Side chains at a nanobody interface with S-adenosylmethionine tRNA ribosyltransferase

The target is S-adenosylmethionine tRNA ribosyltransferase from Betaproteobacteria, possibly just one domain of it. The site combines a loop near the start of the chain with helical surface that offers both nonpolar and polar side chains. The binder is a 122-residue nanobody.

Target sequence: MDQIPLPPNAPALLAALLATRRPEASICPSELARVLAEQAGEPQAWRRWMPAAREAAVTLARLGRVRITQGAIERSPDEPMRGAIRIRRGPGFESL

Starting nanobody: QVQLVESGGGSVQAGGSLRLSCAASGSSVSLMVMGWYRQAPGKQRELVAAISSSGITKYADFVKGRFTISRDNAKNTVYLQMNSLKPEDTAVYYCKASLTFSGGSEGDYAYWGQGTQVTVSS

The predicted pose of the binder on its target:
């Protein structure tokens, strides 16, 4: 039976994933990409979800719900970002 | 954080039906993969069925269309409809909540219920 699956809600899953960690912890976008791939039934294709994971971080950072950092420096969600980033709870973080 | 309580187990004759419920409390499970596992005496716990937040379902091969997993996010509850029950379905059935189908493994956290007994007699 052919059925179009609903796409995972990446920003909501990012918040849920951070909520499973200690408040001060950070995750990388690949951790979210792997969750998205698993929920989509494509665990081996997790790299395809990296753009969605990074976009979810930008979305929540614009809302103040997460912070994006590289080393000790917080990055603006409105700037192009190059290289590895970390995602952390922001001031407006809301757990599930 | 999340507490899971199973209900609906009991004794039934072969060919009968049961509907298991798993009520979640503490936090919403609407974004989680919800699953049912079972463990018979002397056996390892095994997957029965799971359903993702987006509605993708997985069933163990032994289910063969007899069981249906569903969820009602408004009630924070997941169900397992079990039809055409066989004596070999006798086990304790456990509810699981996780962010992935493989939850409780690498990089993921899983919550488990205490289980509900299902007994199917000949």

All complexes here are computer models, and the binding outcomes are predictions drawn from them, not measurements. Numbering runs sequentially along each chain rather than following an antibody scheme.

At the start, all three binding loops (CDR1, CDR2 and CDR3) meet target Gln39. CDR2 also reaches the target's Pro5, Leu6 and Ala40, and CDR3 its Ala16, Leu17, Val35 and Glu38. Every swap is in the binder, and each variant is made from and compared with the current lead, initially the starting nanobody.

1. p.Val33Ala + p.Phe101Tyr is predicted to impair binding. In the lead, Val33 of CDR1 rests against target Gln39, while Phe101 of CDR3 lies against target Glu38 and hydrogen-bonds to it through the backbone. Alanine removes bulk and tyrosine adds a hydroxyl, but the variant has no reliable modelled placement, and neither swap can be singled out.

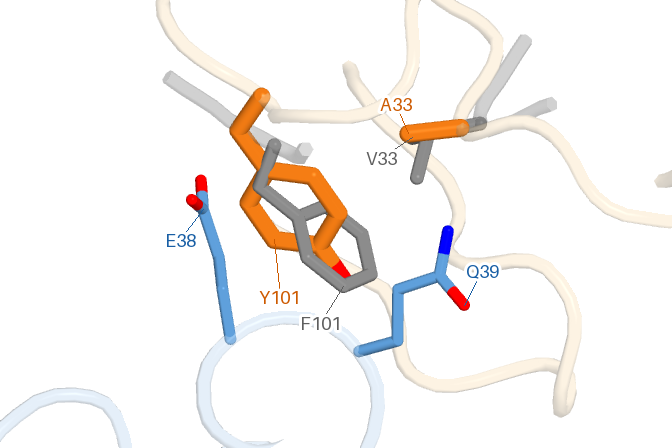
Swaps p.Val33Ala + p.Phe101Tyr near target Glu38 and Gln39, with old side chains gray, new ones orange and target residues blue. These views use one predicted model apiece and draw its polar contacts as dashes; a bond that most other predictions lack is treated as absent in the text.

2. p.Leu99Asn + p.Phe101Arg is predicted to be severely damaging. Leu99 of CDR3 normally nestles against target Ala16 and Leu17, with a backbone hydrogen bond to Gln39. Arginine at 101 could in principle pair with target Glu38, but the model finds no convincing arrangement once both hydrophobic side chains are gone.

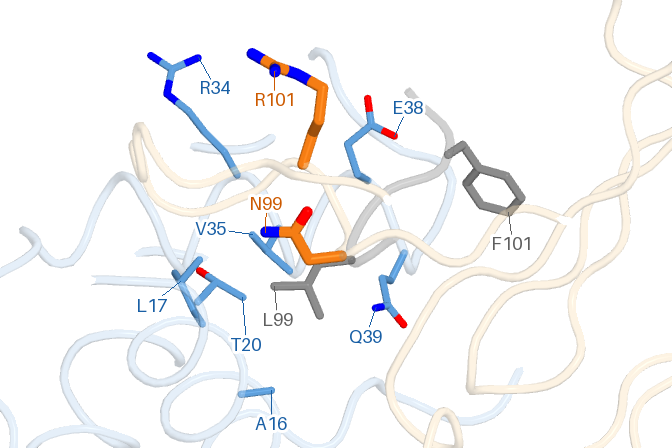
Swaps p.Leu99Asn + p.Phe101Arg laid onto the lead's pose, near target Ala16, Leu17, Glu38 and Gln39.

3. p.Ser27Phe is inferior by the score. Ser27 of CDR1 only grazes Leu96, the target's last residue. With a large aromatic ring there, the binder's position becomes uncertain, which so slight an original contact does not explain.

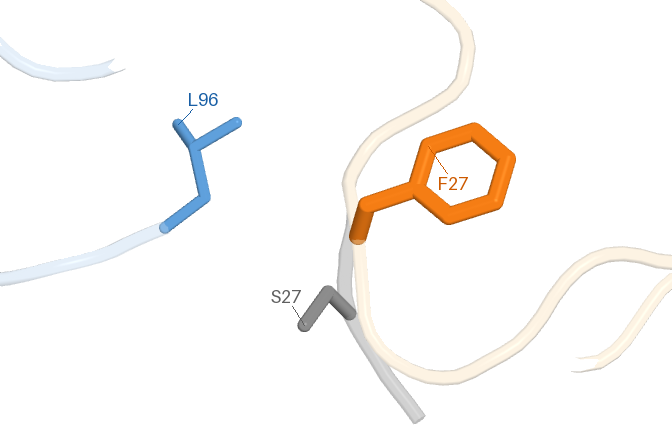
Swap p.Ser27Phe laid onto the lead's pose, near target Leu96.

4. p.Leu99Asn alone is predicted to impair binding greatly, and no dependable complex emerges. Asparagine is close to leucine in size, but brings a polar amide to the nonpolar target residues Ala16 and Leu17. Lost hydrophobic packing is the likely cause, and this swap could suffice to account for variant 2.

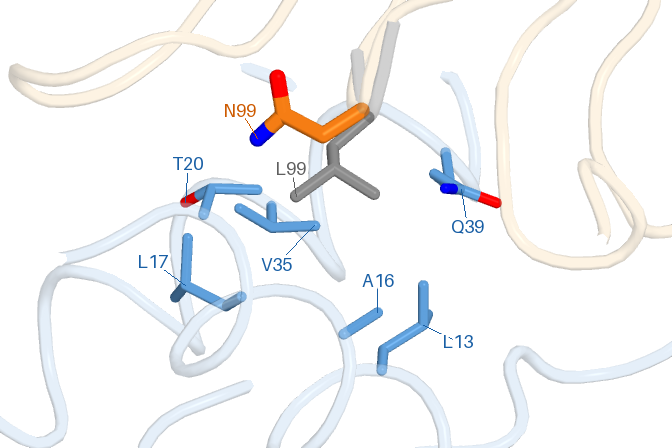
Swap p.Leu99Asn laid onto the lead's pose, near target Ala16, Leu17 and Gln39.

5. p.Ser53Asn + p.Thr100Tyr is predicted to be damaging. Ser53 of CDR2 hydrogen-bonds to target Gln39, and Thr100 of CDR3 fits against target Val35 and Glu38. Both replacements are larger and may crowd these contacts, though the model is too uncertain to show it.

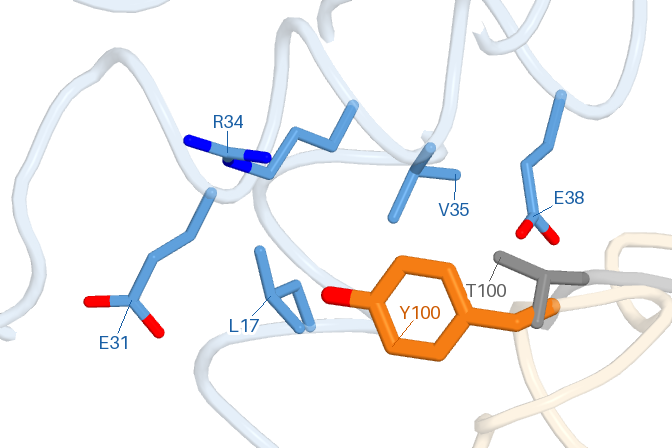
Swap p.Thr100Tyr near target Val35 and Glu38.

6. p.Ser54Asn + p.Leu99Thr is far inferior by the score, with no trustworthy placement. Ser54 of CDR2 touches target Leu6 in the lead. Threonine at 99, shorter and more polar than leucine, probably covers target Ala16 and Leu17 poorly, but the swap at 54 may contribute too.

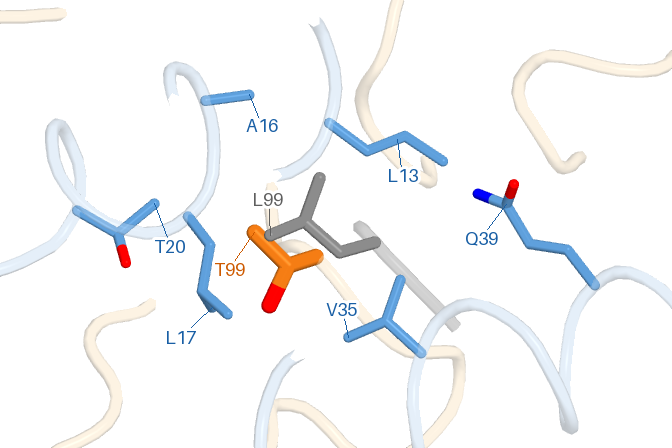
Swap p.Leu99Thr near target Ala16, Leu17 and Gln39.

7. p.Tyr109Pro is predicted to improve binding. Tyr109 of CDR3 has no consistent target contact, whereas proline settles against target Thr20. Binder Leu31 also gains contact with target Leu13, and binder Gly107 a backbone hydrogen bond to target Arg21. Proline restricts the backbone, so it may hold the loop in a shape that suits this surface. This variant becomes the current lead.

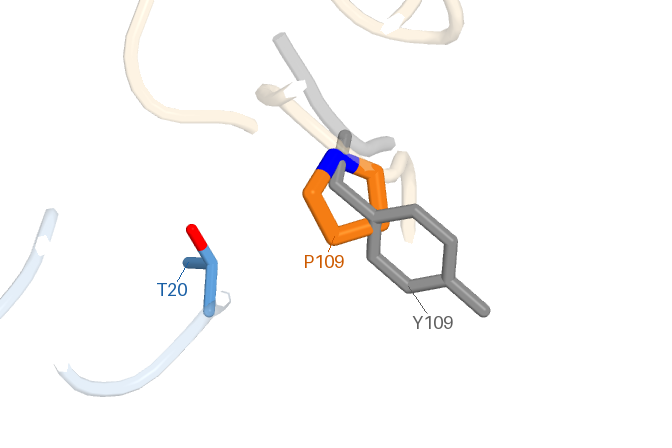
Swap p.Tyr109Pro beside target Thr20.

8. p.Leu99Asn + p.Phe101Arg, now alongside Pro109, is again predicted to be severely damaging. The binder has no well-defined position. The added contact with target Thr20 apparently cannot make up for changing the side chains that cover target Ala16, Leu17 and Glu38.

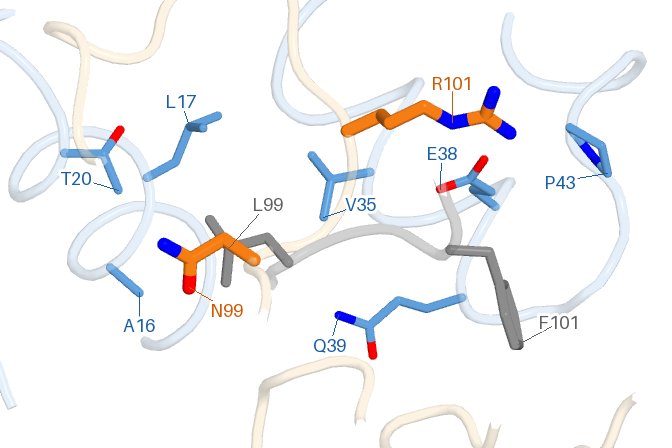
Swaps p.Leu99Asn + p.Phe101Arg laid onto the lead's pose, near target Leu17, Thr20 and Glu38.

9. p.Ser53Lys + p.Pro109Val is predicted to impair binding. A long, charged side chain replaces the serine bonded to target Gln39, and the proline against target Thr20 gives way to a residue with a freer backbone. Either could matter, and the modelled complex is too doubtful to separate them.

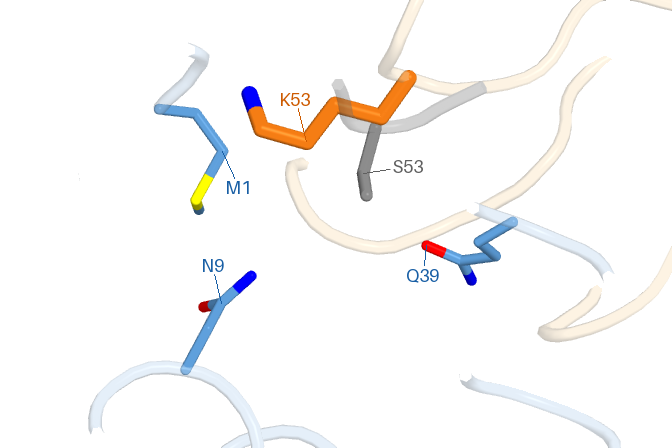
Swap p.Ser53Lys near target Met1, Asn9 and Gln39.

10. p.Ser30Asn + p.Ile56Val is superior by the score. Position 30 in CDR1 makes no lasting target contact with either side chain. In CDR2, Ile56 touches target Ala40 in the lead, while the shorter valine meets both Ala40 and Gly41. A closer fit to these small residues is plausible, although neither swap is tested alone. Both are carried forward.

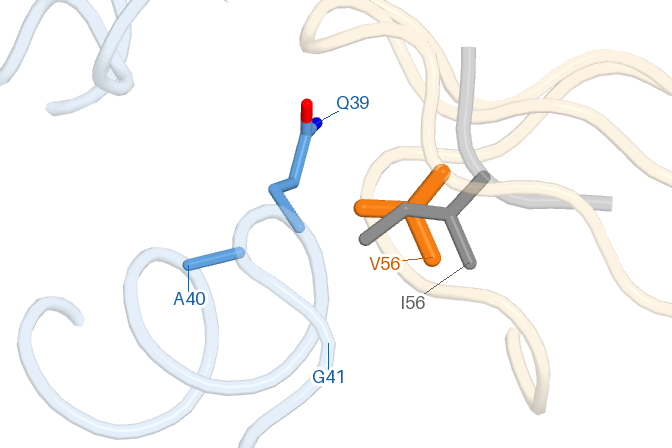
Swap p.Ile56Val near target Ala40 and Gly41.

11. p.Leu31Ala + p.Ser102Thr is predicted to be damaging. Alanine at 31 in CDR1 keeps leucine's contacts with target Ala12 and Leu13 and its backbone hydrogen bond to Gln39, but offers less nonpolar surface. In CDR3, Ser102 hydrogen-bonds to target Glu38, which threonine merely brushes. The cost may come from either change or both.

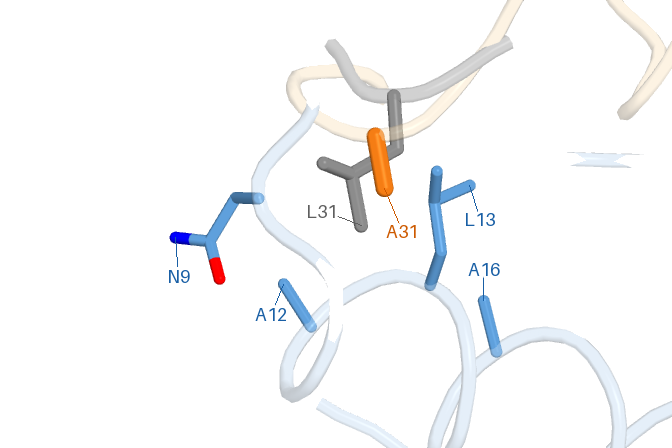
Swap p.Leu31Ala near target Ala12, Leu13 and Ala16.

12. p.Ser53Tyr is inferior by the score. In the current lead, Ser53 hydrogen-bonds to target Gln39 through both backbone and side chain. Tyrosine makes neither bond and hardly reaches Gln39, and a new contact between binder Leu31 and target Asn9 does not compensate. Together with the asparagine and lysine variants, this suggests that position 53 needs a small polar side chain.

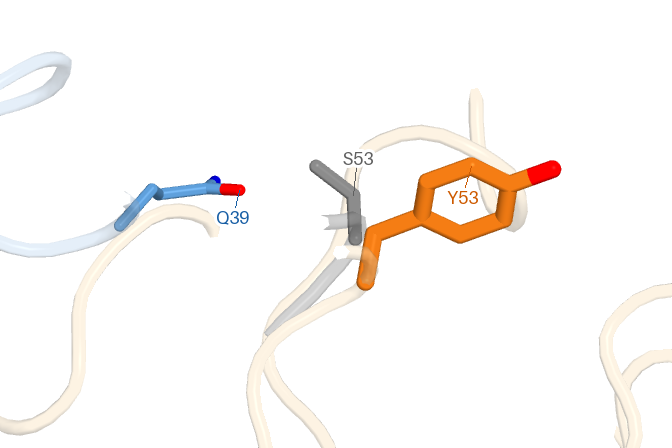
Swap p.Ser53Tyr beside target Gln39.

13. p.Ser52Gln is predicted to impair binding sharply. Ser52 of CDR2 sits against target Gln39 and hydrogen-bonds to its backbone. Glutamine still touches Gln39 but bonds to the backbone of target Glu38 instead, and the binder shifts. Binder Val33 and Ser53 lose their packing and side-chain bond, respectively, with Gln39, and Val56 leaves target Ala40. The longer side chain seems to gain its bond at its neighbours' expense.

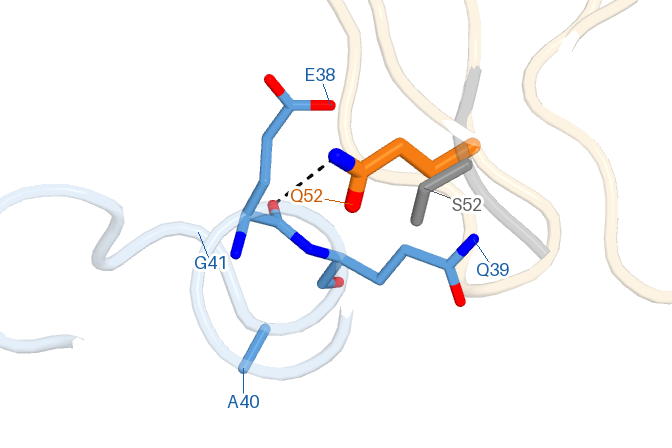
Swap p.Ser52Gln near target Glu38, Gln39 and Ala40.

14. p.Leu99His is far inferior by the score. Histidine keeps the backbone hydrogen bond to target Gln39 and the contact with Leu17, but trades Ala16 for Leu13, while binder Leu31 picks up target Asn9. The contacts look much alike, so the likely difficulty is a flat, polar ring on a patch better suited to leucine.

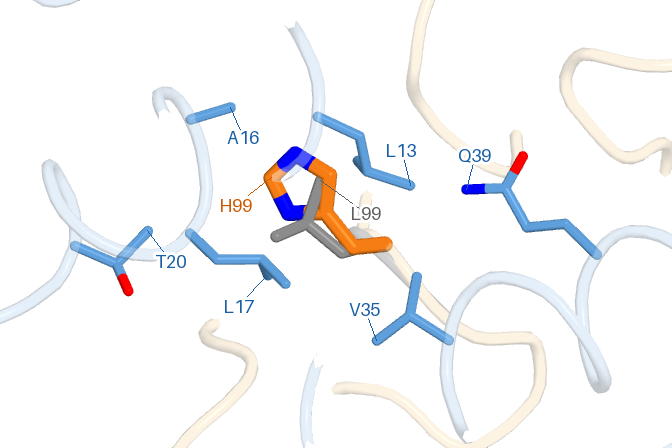
Swap p.Leu99His near target Leu13, Ala16 and Leu17.

15. p.Ser54Val + p.Gly107Thr is predicted to be highly advantageous. Ser54, which in this lead hydrogen-bonds to the backbone of target Leu6, becomes a valine lying against Leu6 and Pro8, a natural nonpolar match. In CDR3, Gly107 has a backbone hydrogen bond to target Arg21, whereas threonine makes one to Thr20 and leans on Arg21. The pair enters the current lead, though this comparison cannot divide the credit.

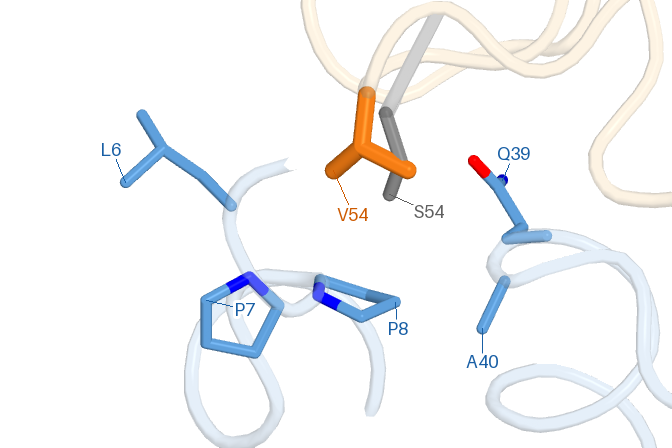
Swap p.Ser54Val near target Leu6, Pro7 and Pro8.

16. p.Val54Gly + p.Leu99Lys is predicted to be severely damaging, leaving no credible placement. Glycine removes the side chain that meets target Leu6 and Pro8, and lysine brings a charge to target Ala16 and Leu17. Two hydrophobic contacts are probably compromised at once.

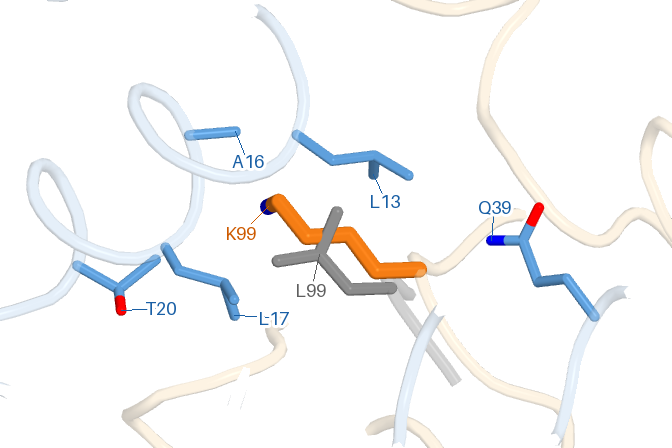
Swap p.Leu99Lys near target Ala16, Leu17 and Gln39.

17. p.Thr107Gly is predicted to be tolerated, with essentially no change. Glycine gives up threonine's packing against target Arg21 but makes backbone hydrogen bonds to both Thr20 and Arg21. Since undoing this swap costs so little, Val54 probably supplies most of the gain in variant 15. The lead keeps Thr107.

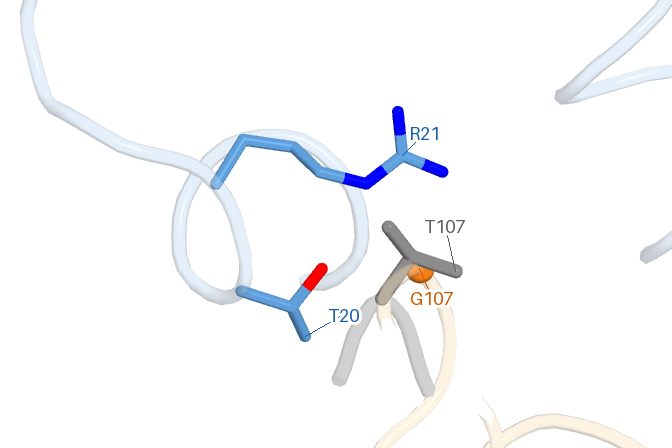
Swap p.Thr107Gly beside target Thr20 and Arg21.

18. p.Val33His + p.Ser102Arg is predicted to impair binding greatly. Val33 lies against target Gln39, while Ser102 only skims target Glu38 in this lead. Histidine may crowd Gln39, and arginine brings no evident benefit from the nearby acid. With the binder's position unresolved, neither swap can be blamed alone.

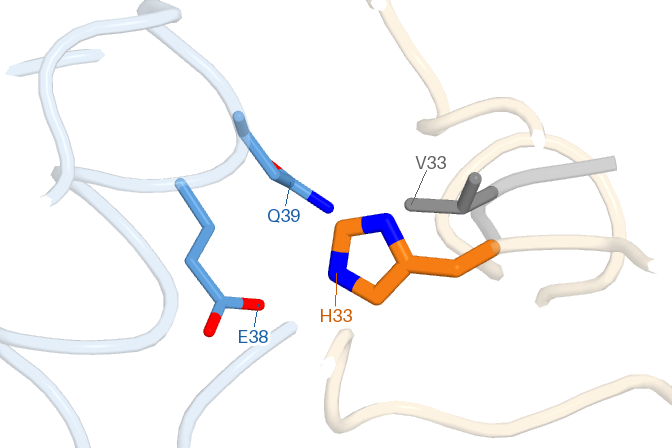
Swap p.Val33His near target Glu38 and Gln39.

The best design overall is variant 15, which carries p.Ser30Asn + p.Ser54Val + p.Ile56Val + p.Gly107Thr + p.Tyr109Pro. Its interface is confidently modelled, and it is predicted to bind far better than the starting nanobody.

Final nanobody: QVQLVESGGGSVQAGGSLRLSCAASGSSVNLMVMGWYRQAPGKQRELVAAISSVGVTKYADFVKGRFTISRDNAKNTVYLQMNSLKPEDTAVYYCKASLTFSGGSETDPAYWGQGTQVTVSS

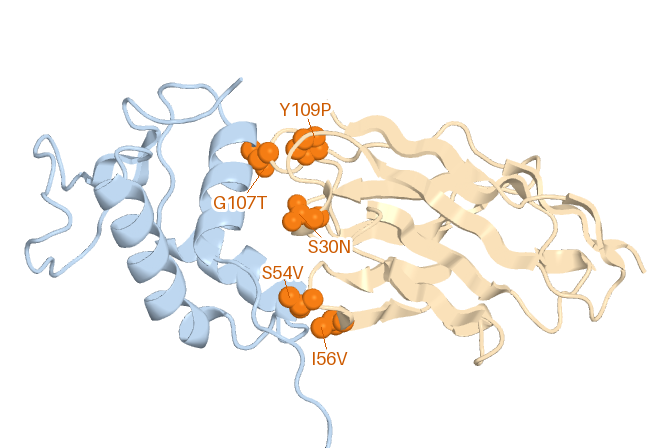
The whole final complex, with the target pale blue, the binder pale orange and the side chains that differ from the start as orange spheres.

The predictions favor a binder that surrounds target Gln39 closely. Small serines at binder positions 52 and 53 hydrogen-bond to it, Val33 rests against it, and Leu31 and Leu99 add backbone bonds. Around that polar centre they favor nonpolar side chains: leucine at 99 for target Ala16 and Leu17, valine at 54 for target Leu6 and Pro8, and proline at 109 for target Thr20.

On less direct evidence, the models also favor Leu31 against target Ala12 and Leu13, Val56 against target Ala40 and Gly41, and Thr100 and Phe101 over target Val35 and Glu38. Position 107 works largely through its backbone and accepts glycine or threonine. The changes to avoid, by these predictions, are polar or charged residues at 99, larger side chains at 52 or 53, and phenylalanine at 27. Nothing here supports adding arginine near target Glu38, although it is only tried alongside other swaps.